The binding site on 50S ribosomal protein L18e from Archaea posed a mixed chemical problem. It combined a strand bearing greasy side chains and backbone hydrogen-bonding groups with nearby aromatic rings and positive charges, and a nanobody had to accommodate them all.

Target sequence: MISTGPTNYVVRGIINSLEKEYRKSKKPFLARVIKELKRPTRKKSEVNISKINRYTPEGSNVFVFGKVLSAGTLDHKVNIVAFKYSKSAVAKLKSSKSTIKTLKDWASKPVAPSKVIILG

Starting nanobody: QVQLQESGGGLVQAGGSLRLSCAASGSTSSILAAGWYRQAPGKEREFVAGIIDNRPIGYADSVKGRFTISRDNDTVYLQMNSLKPEDTAVYYCAAAFGYIYIGDGGDYYWGQGTQVTVSS

Structure prediction before any mutation:
């Protein structure tokens, strides 16, 4: 039998924290994040910088339930939260003065933004 | 409850112009994303134009250069120039508040539609 590693334990903790925050704020975005984390079949999105550039305004709050890849250019700053980032994607995001968080870091003090764009 | 109401449809001769409006009411948030769709008799509903915040994000090929999506507060517009008989359809406004999931079409509220008829 192959046991699942600590990822399931960590994800459960994130879900519990977000459910507590959802009871307080009732923001529909938090309900959607919890739904994405609870999906029985996990499919990681792969989202290139070019898609971020195309669909997001300057200063927008962006969530990716998956990995951010580095193809393309980003010509404005965004505030992004994702599961993972390639090293070159981090470099491009930093050069556009974007803020970068992992979902784990965001979930430790989850503040639901008033407007969010989810890319998948 | 959130309601979207389209207006500005009607009968117009080929080559003419119309300006559609979509007014949102009943939401505690402002519009994050909006779009126009159309459905001709016997055809499936098709995408016409989309906007995120104040940034147009795309147009159907059949309307490029003739139609312009724009927004002022919680009213979304579609300026339709150089109208052709094949533009005859019911036009629907769609809008999302708080968050939008790009690539997953399930998070919009929809209007009732407005008829546009272009005579030759």
């Amino acid at each position: 039998m192959i046991s699942t590693g600590p990822t399931n334990y960590v994800v459960r903790g994130i879900i519990n924290s977000l459910e507590k925050e959802y009871r307080k704020s009732k923001k529909p975005f938090l309900a959607r994040v919890i739904k994405e984390l609870k999906r029985p079949t996990r499919k990681k999105s792969e989202v290139n910088i070019s898609k971020i550039n195309r669909y997001t305004p300057e200063g927008s709050n962006v969530f990716v339930f998956g990995k951010v890849l580095s193809a393309g250019t980003l010509d404005h700053k965004v505030n992004i939260v994702a599961f993972k980032y390639s090293k070159s994607a981090v470099a491009k995001l930093k050069s556009s003065k974007s803020t970068i968080k992992t979902l784990k870091d965001w979930a430790s003090k989850p503040v639901a933004p008033s407007k969010v764009i989810i890319l998948g | 409850q959130v309601q979207l109401q389209e207006s500005g449809g009607g009968l117009v001769q080929a080559g003419g112009s119309l300006r559609l409006s979509c007014a949102a009411s009943g939401s505690t948030s402002s519009i994050l994303a909006a779009g126009w769709y159309r459905q001709a008799p016997g055809k499936e509903r098709e995408f016409v134009a989309g906007i995120i915040d104040n940034r147009p994000i795309g147009y159907a090929d059949s309307v490029k250069g003739r139609f312009t999506i724009s927004r002022d507060n919680d009213t979304v517009y579609l300026q339709m120039n150089s109208l052709k008989p094949e533009d005859t359809a019911v036009y629907y406004c769609a809008a999302a508040f708080g968050y939008i999931y790009i690539g997953d079409g399930g998070d919009y509220y929809w209007g009732q539609g407005t008829q546009v008829t272009v005579s030759s």

All structures and binding outcomes here were computed, not measured. Residues are numbered sequentially along each chain, not by an antibody scheme.

## Step 1: Y101N

With Y101N, the binder was predicted to bind more loosely than the starting design, which remained the running best. Tyr101 in CDR3 had rested against target Arg32, Ile118 and Gly120. The variant could not be placed reliably, perhaps because a small, polar asparagine could not cover that surface.

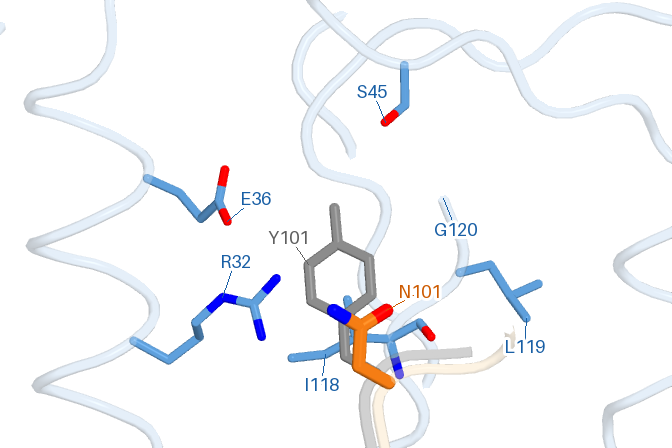
Y101N near target Arg32, Ile118 and Gly120, with the old side chain gray, the new one orange and target residues blue. Dashes in these pictures mark polar contacts in a single prediction; the text follows the consensus of the predictions, so the two can differ.

## Step 2: D53N and Y99V

After D53N and Y99V, the binder showed a large loss in predicted affinity and no dependable pose. Asp53 in CDR2 had only grazed the target, whereas Tyr99 in CDR3 had spanned target Pro28, Phe29, Arg32, Val116 and Ile118. Valine's short reach was a plausible cause, though it was not tested alone.

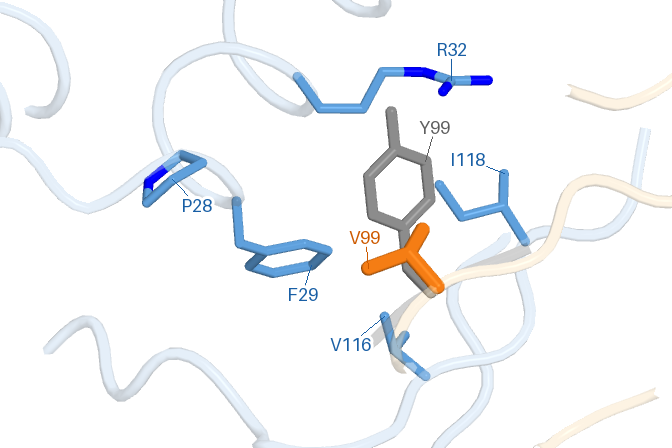
Y99V beside target Pro28, Phe29, Arg32, Val116 and Ile118.

## Step 3: I31V, Y99M and D104R

The I31V, Y99M and D104R variant was predicted to bind about as avidly as the running best and was not kept. CDR1 position 31 still just brushed target Lys115, and Met99 retained the tyrosine's partners except Pro28. In CDR3, Arg104 traded a salt bridge with target Arg32 for one with Glu36, while nearing the like-charged Arg39. Gains and losses may have cancelled.

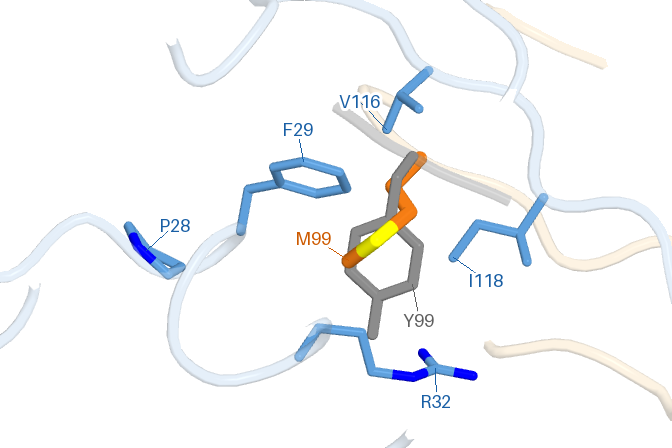
Y99M among target Pro28, Phe29, Arg32, Val116 and Ile118.

## Step 4: Y99K and Y101F

Y99K and Y101F rendered the modelled binder far less potent, leaving its placement uncertain. Lysine put a positive charge where Tyr99 had touched hydrophobic residues and target Arg32, while phenylalanine removed Tyr101's hydroxyl. The charge seemed the likelier culprit, but the effects were not separated.

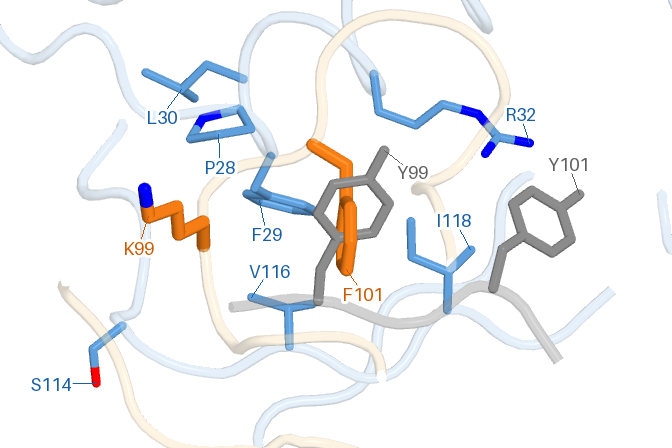
Y101F and Y99K, overlaid on the earlier pose, near target Phe29, Arg32, Val116 and Ile118.

## Step 5: L32Q and D104L

If L32Q and D104L were made, binding would be expected to be severely compromised. No trustworthy complex emerged. Glutamine made CDR1's Leu32 polar where it had leaned on target Lys115, and leucine could not replace Asp104's salt bridge to target Arg32.

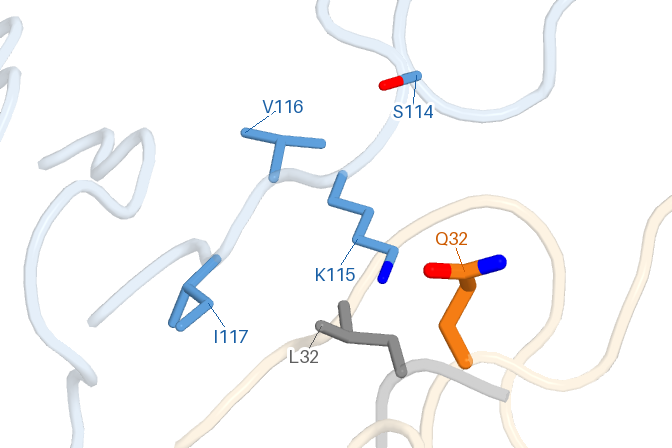
L32Q beside target Lys115, Val116 and Ile117.

## Step 6: L32N, I57W and D104G

With L32N, I57W and D104G, predicted binding was far looser than in the running best, and the pose was unresolved. The same Leu32 and Asp104 contacts were at stake, and a bulky tryptophan replaced Ile57, which had lain against target Tyr55 from CDR2. Any of these could have contributed.

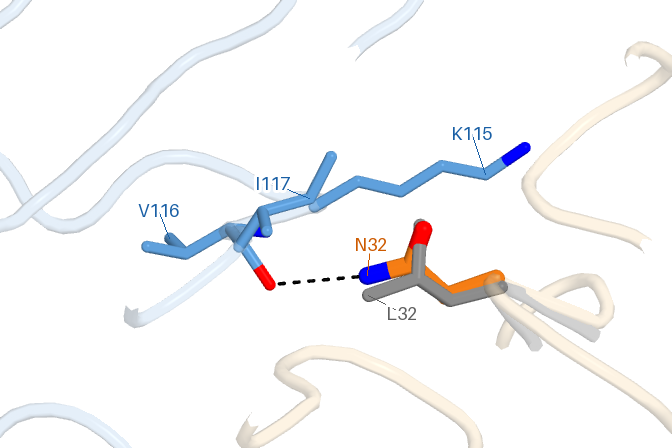
L32N near target Lys115, Val116 and Ile117.

## Step 7: I52F and I102M

After I52F and I102M, computed affinity fell steeply, with no reliable pose. Ile52 in CDR2 had fitted against target Tyr55, Pro57 and Ile117. Ile102 in CDR3 had touched target Tyr55 and Leu119 and hydrogen-bonded, backbone to backbone, with Ile118. Both replacements were hydrophobic, suggesting that shape mattered.

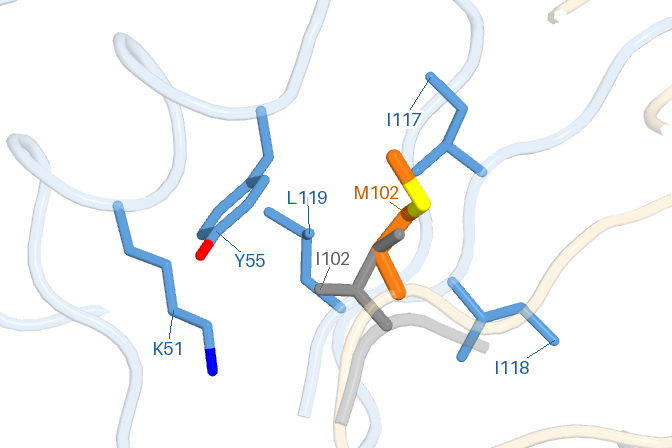
I102M near target Tyr55, Ile118 and Leu119.

## Step 8: I52Y

The I52Y variant was predicted to bind less avidly than the running best, and its position on the target was uncertain. An aromatic ring may have been too large for the space isoleucine occupied beside target Tyr55, Pro57 and Ile117.

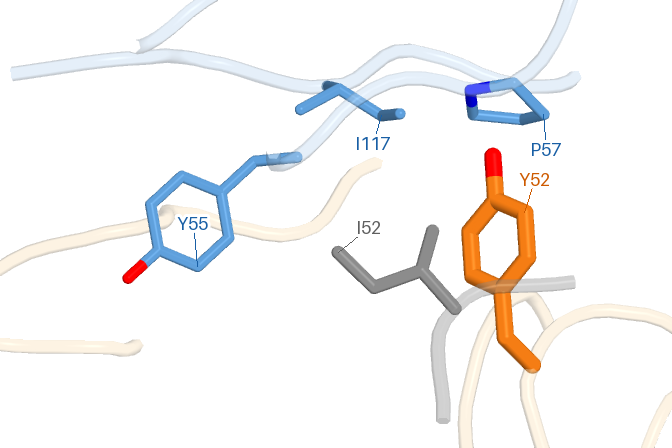
I52Y beside target Tyr55, Pro57 and Ile117.

## Step 9: D53G and G106A

D53G and G106A raised the binder's predicted potency, and this variant became the running best. Gly53 still skimmed target Pro57 but no longer Lys115, and CDR3 position 106 made no lasting contact before or after. Binder Ser30 gained a backbone hydrogen bond to target Lys115, so the benefit may have come indirectly from the loops settling.

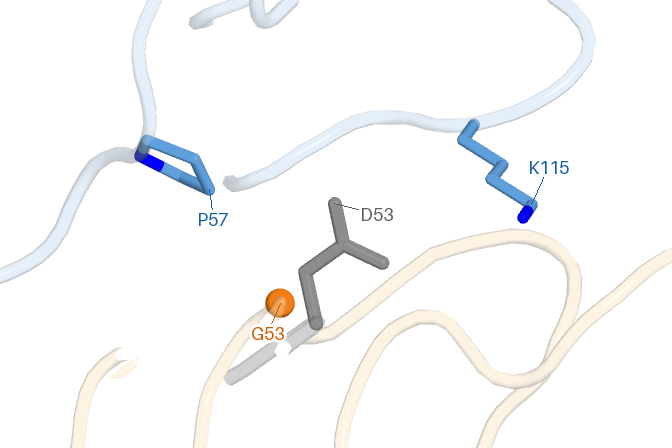
D53G near target Pro57 and Lys115.

## Step 10: G98D

If G98D were made in this new background, binding would be expected to weaken badly. Gly98 in CDR3 had formed a backbone hydrogen bond with target Val116, and the variant had no credible pose. Aspartate restricts the backbone more than glycine, which might have mattered in this particular loop.

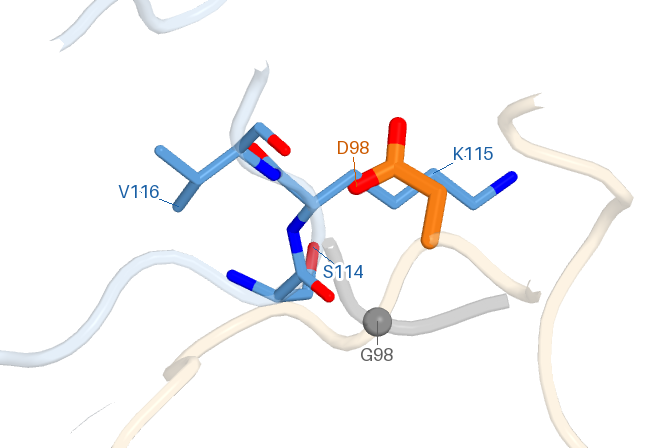
G98D, overlaid on the earlier pose, near target Ser114, Lys115 and Val116.

## Step 11: I100V

With I100V, the binder was predicted to be tighter than the running best, and the mutation was kept. Like isoleucine, Val100 in CDR3 paired with the backbone of target Val116 and Ile118 and touched Ile117. Both residues suit strands, and the unchanged contacts did not explain the gain.

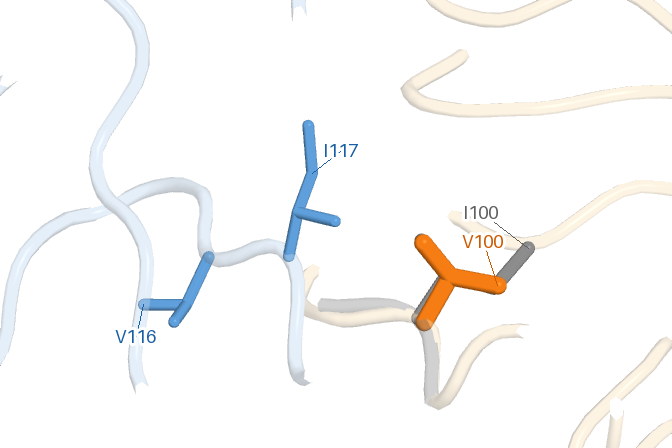
I100V against target Val116 and Ile117.

## Step 12: L32F

After L32F, the binder showed a loss in predicted affinity. Phenylalanine reached beyond leucine's partner, target Lys115, to Val116 and Ile117. Broader contact did not help, possibly because the ring crowded the neighboring strand pairing.

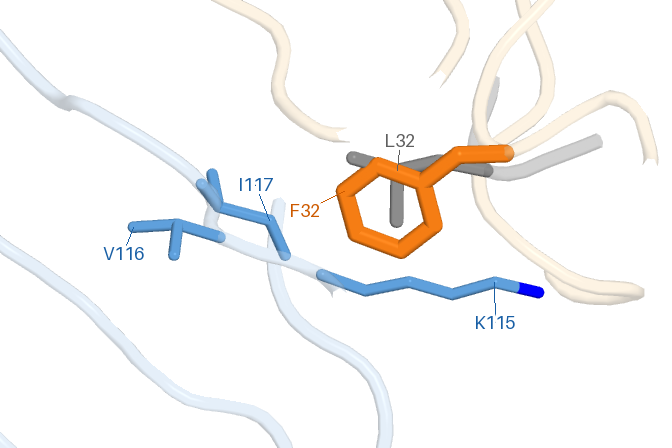
L32F against target Lys115, Val116 and Ile117.

## Step 13: L32G and R55H

The L32G and R55H variant was expected to bind far less avidly and could not be positioned with confidence. Glycine removed the side chain that had met target Lys115. Histidine may have been too short to preserve the hydrogen bond from CDR2's Arg55 to the backbone of target Asn53.

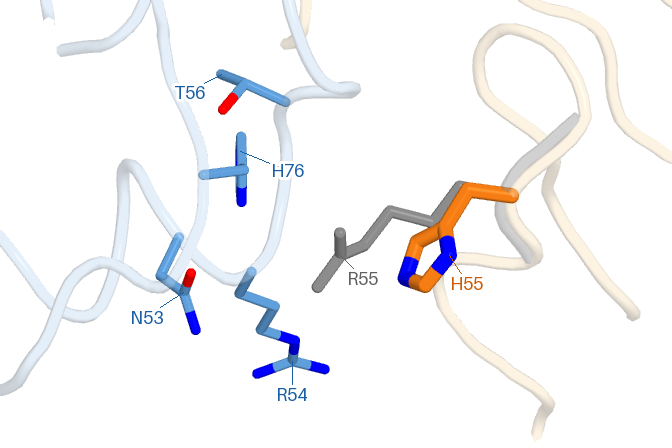
R55H, overlaid on the earlier pose, near target Asn53, Arg54 and Thr56.

## Step 14: R55Y and I102L

R55Y and I102L rendered the modelled binder much less potent, with no settled pose. Tyrosine replaced the arginine that had reached target Asn53, and leucine shifted the branching of a side chain nestled against target Tyr55, Ile117 and Leu119. Either could have disturbed the fit.

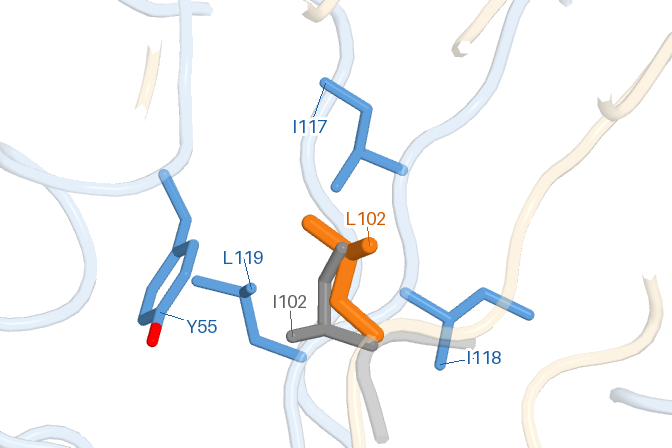
I102L near target Tyr55, Ile117 and Leu119.

## Step 15: G98D, G105R and D107N

If G98D, G105R and D107N were made together, binding would be expected to improve, so all three were carried forward. Asp98 kept the backbone bond to target Val116 and added one to Lys115. Nearby in CDR3, neither Arg105 nor Asn107 made a persistent contact, and Asp107's salt bridge to target Arg32 was lost. Binder Phe97 and Arg55 gained backbone-related hydrogen bonds to target Lys115 and Arg54, respectively.

G98D had fared poorly alone, so its effect apparently depended on context, whether Val100 or these companion mutations.

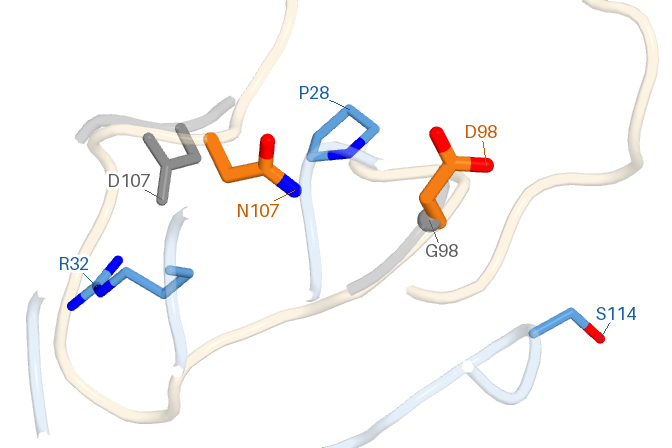
G98D and D107N near target Pro28, Arg32 and Ser114.

## Step 16: G53S, D98G and V100I

With G53S, D98G and V100I, the binder was computed to be looser than the running best. Ser53 sat more fully against target Pro57, Ile100 kept valine's contacts, and binder Arg55 gained a bond to the backbone of target Thr56. However, binder positions 97 and 98 lost their backbone bonds to target Lys115, which may have outweighed those additions.

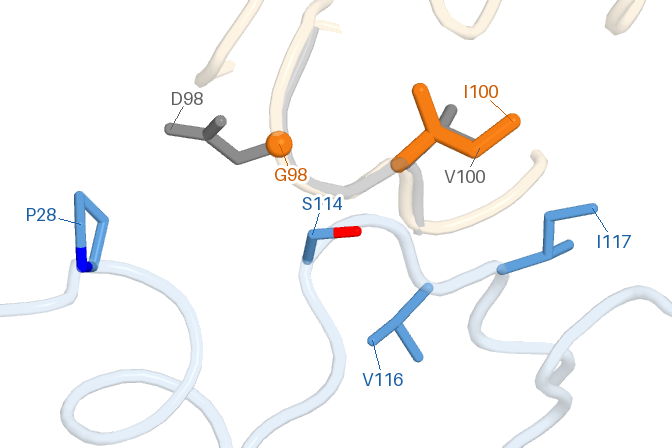
V100I and D98G near target Ser114, Val116 and Ile117.

## The resulting design

The best design came from step 15 and carried D53G, G98D, I100V, G105R, G106A and D107N. It was predicted to bind far better than the start, with a confidently modelled interface.

Final nanobody: QVQLQESGGGLVQAGGSLRLSCAASGSTSSILAAGWYRQAPGKEREFVAGIIGNRPIGYADSVKGRFTISRDNDTVYLQMNSLKPEDTAVYYCAAAFDYVYIGDRANYYWGQGTQVTVSS

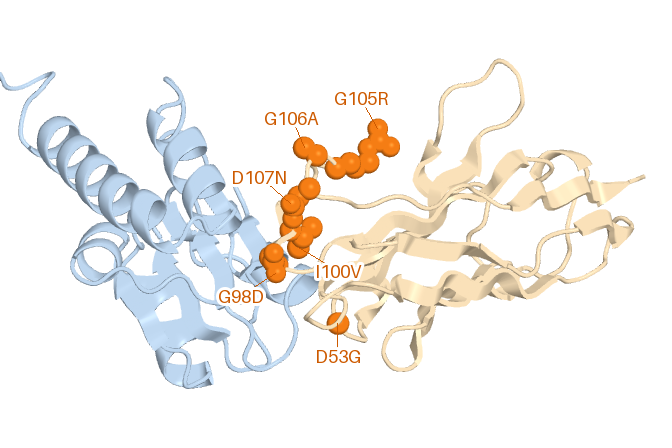
The final complex, with the target pale blue, the binder pale orange and side chains that differ from the start shown as orange spheres.

The predictions favored a CDR3 whose positions 97, 98, 100 and 102 hydrogen-bonded along the target strand from Lys115 to Ile118. Valine was preferred at binder position 100, with isoleucine retained at 102 and tyrosines at 99 and 101 covering the surface around target Arg32 and Ile118. Asp104 supplied a salt bridge to Arg32, although a variant with Met99 and Arg104 held level. Around this core, the favored binder had Ser30 and Leu32 at target Lys115, compact hydrophobic Ile52 and Ile57 near target Pro57 and Tyr55, and a long Arg55 reaching the target backbone.

The predictions argued against aromatic rings at binder positions 32 and 52, asparagine at 101, and introducing Asp98 without its surrounding changes. Short or charged residues at 99, polar residues or glycine at 32, and replacements for Arg55 or Ile102 also warranted caution, though these were tested only in combinations.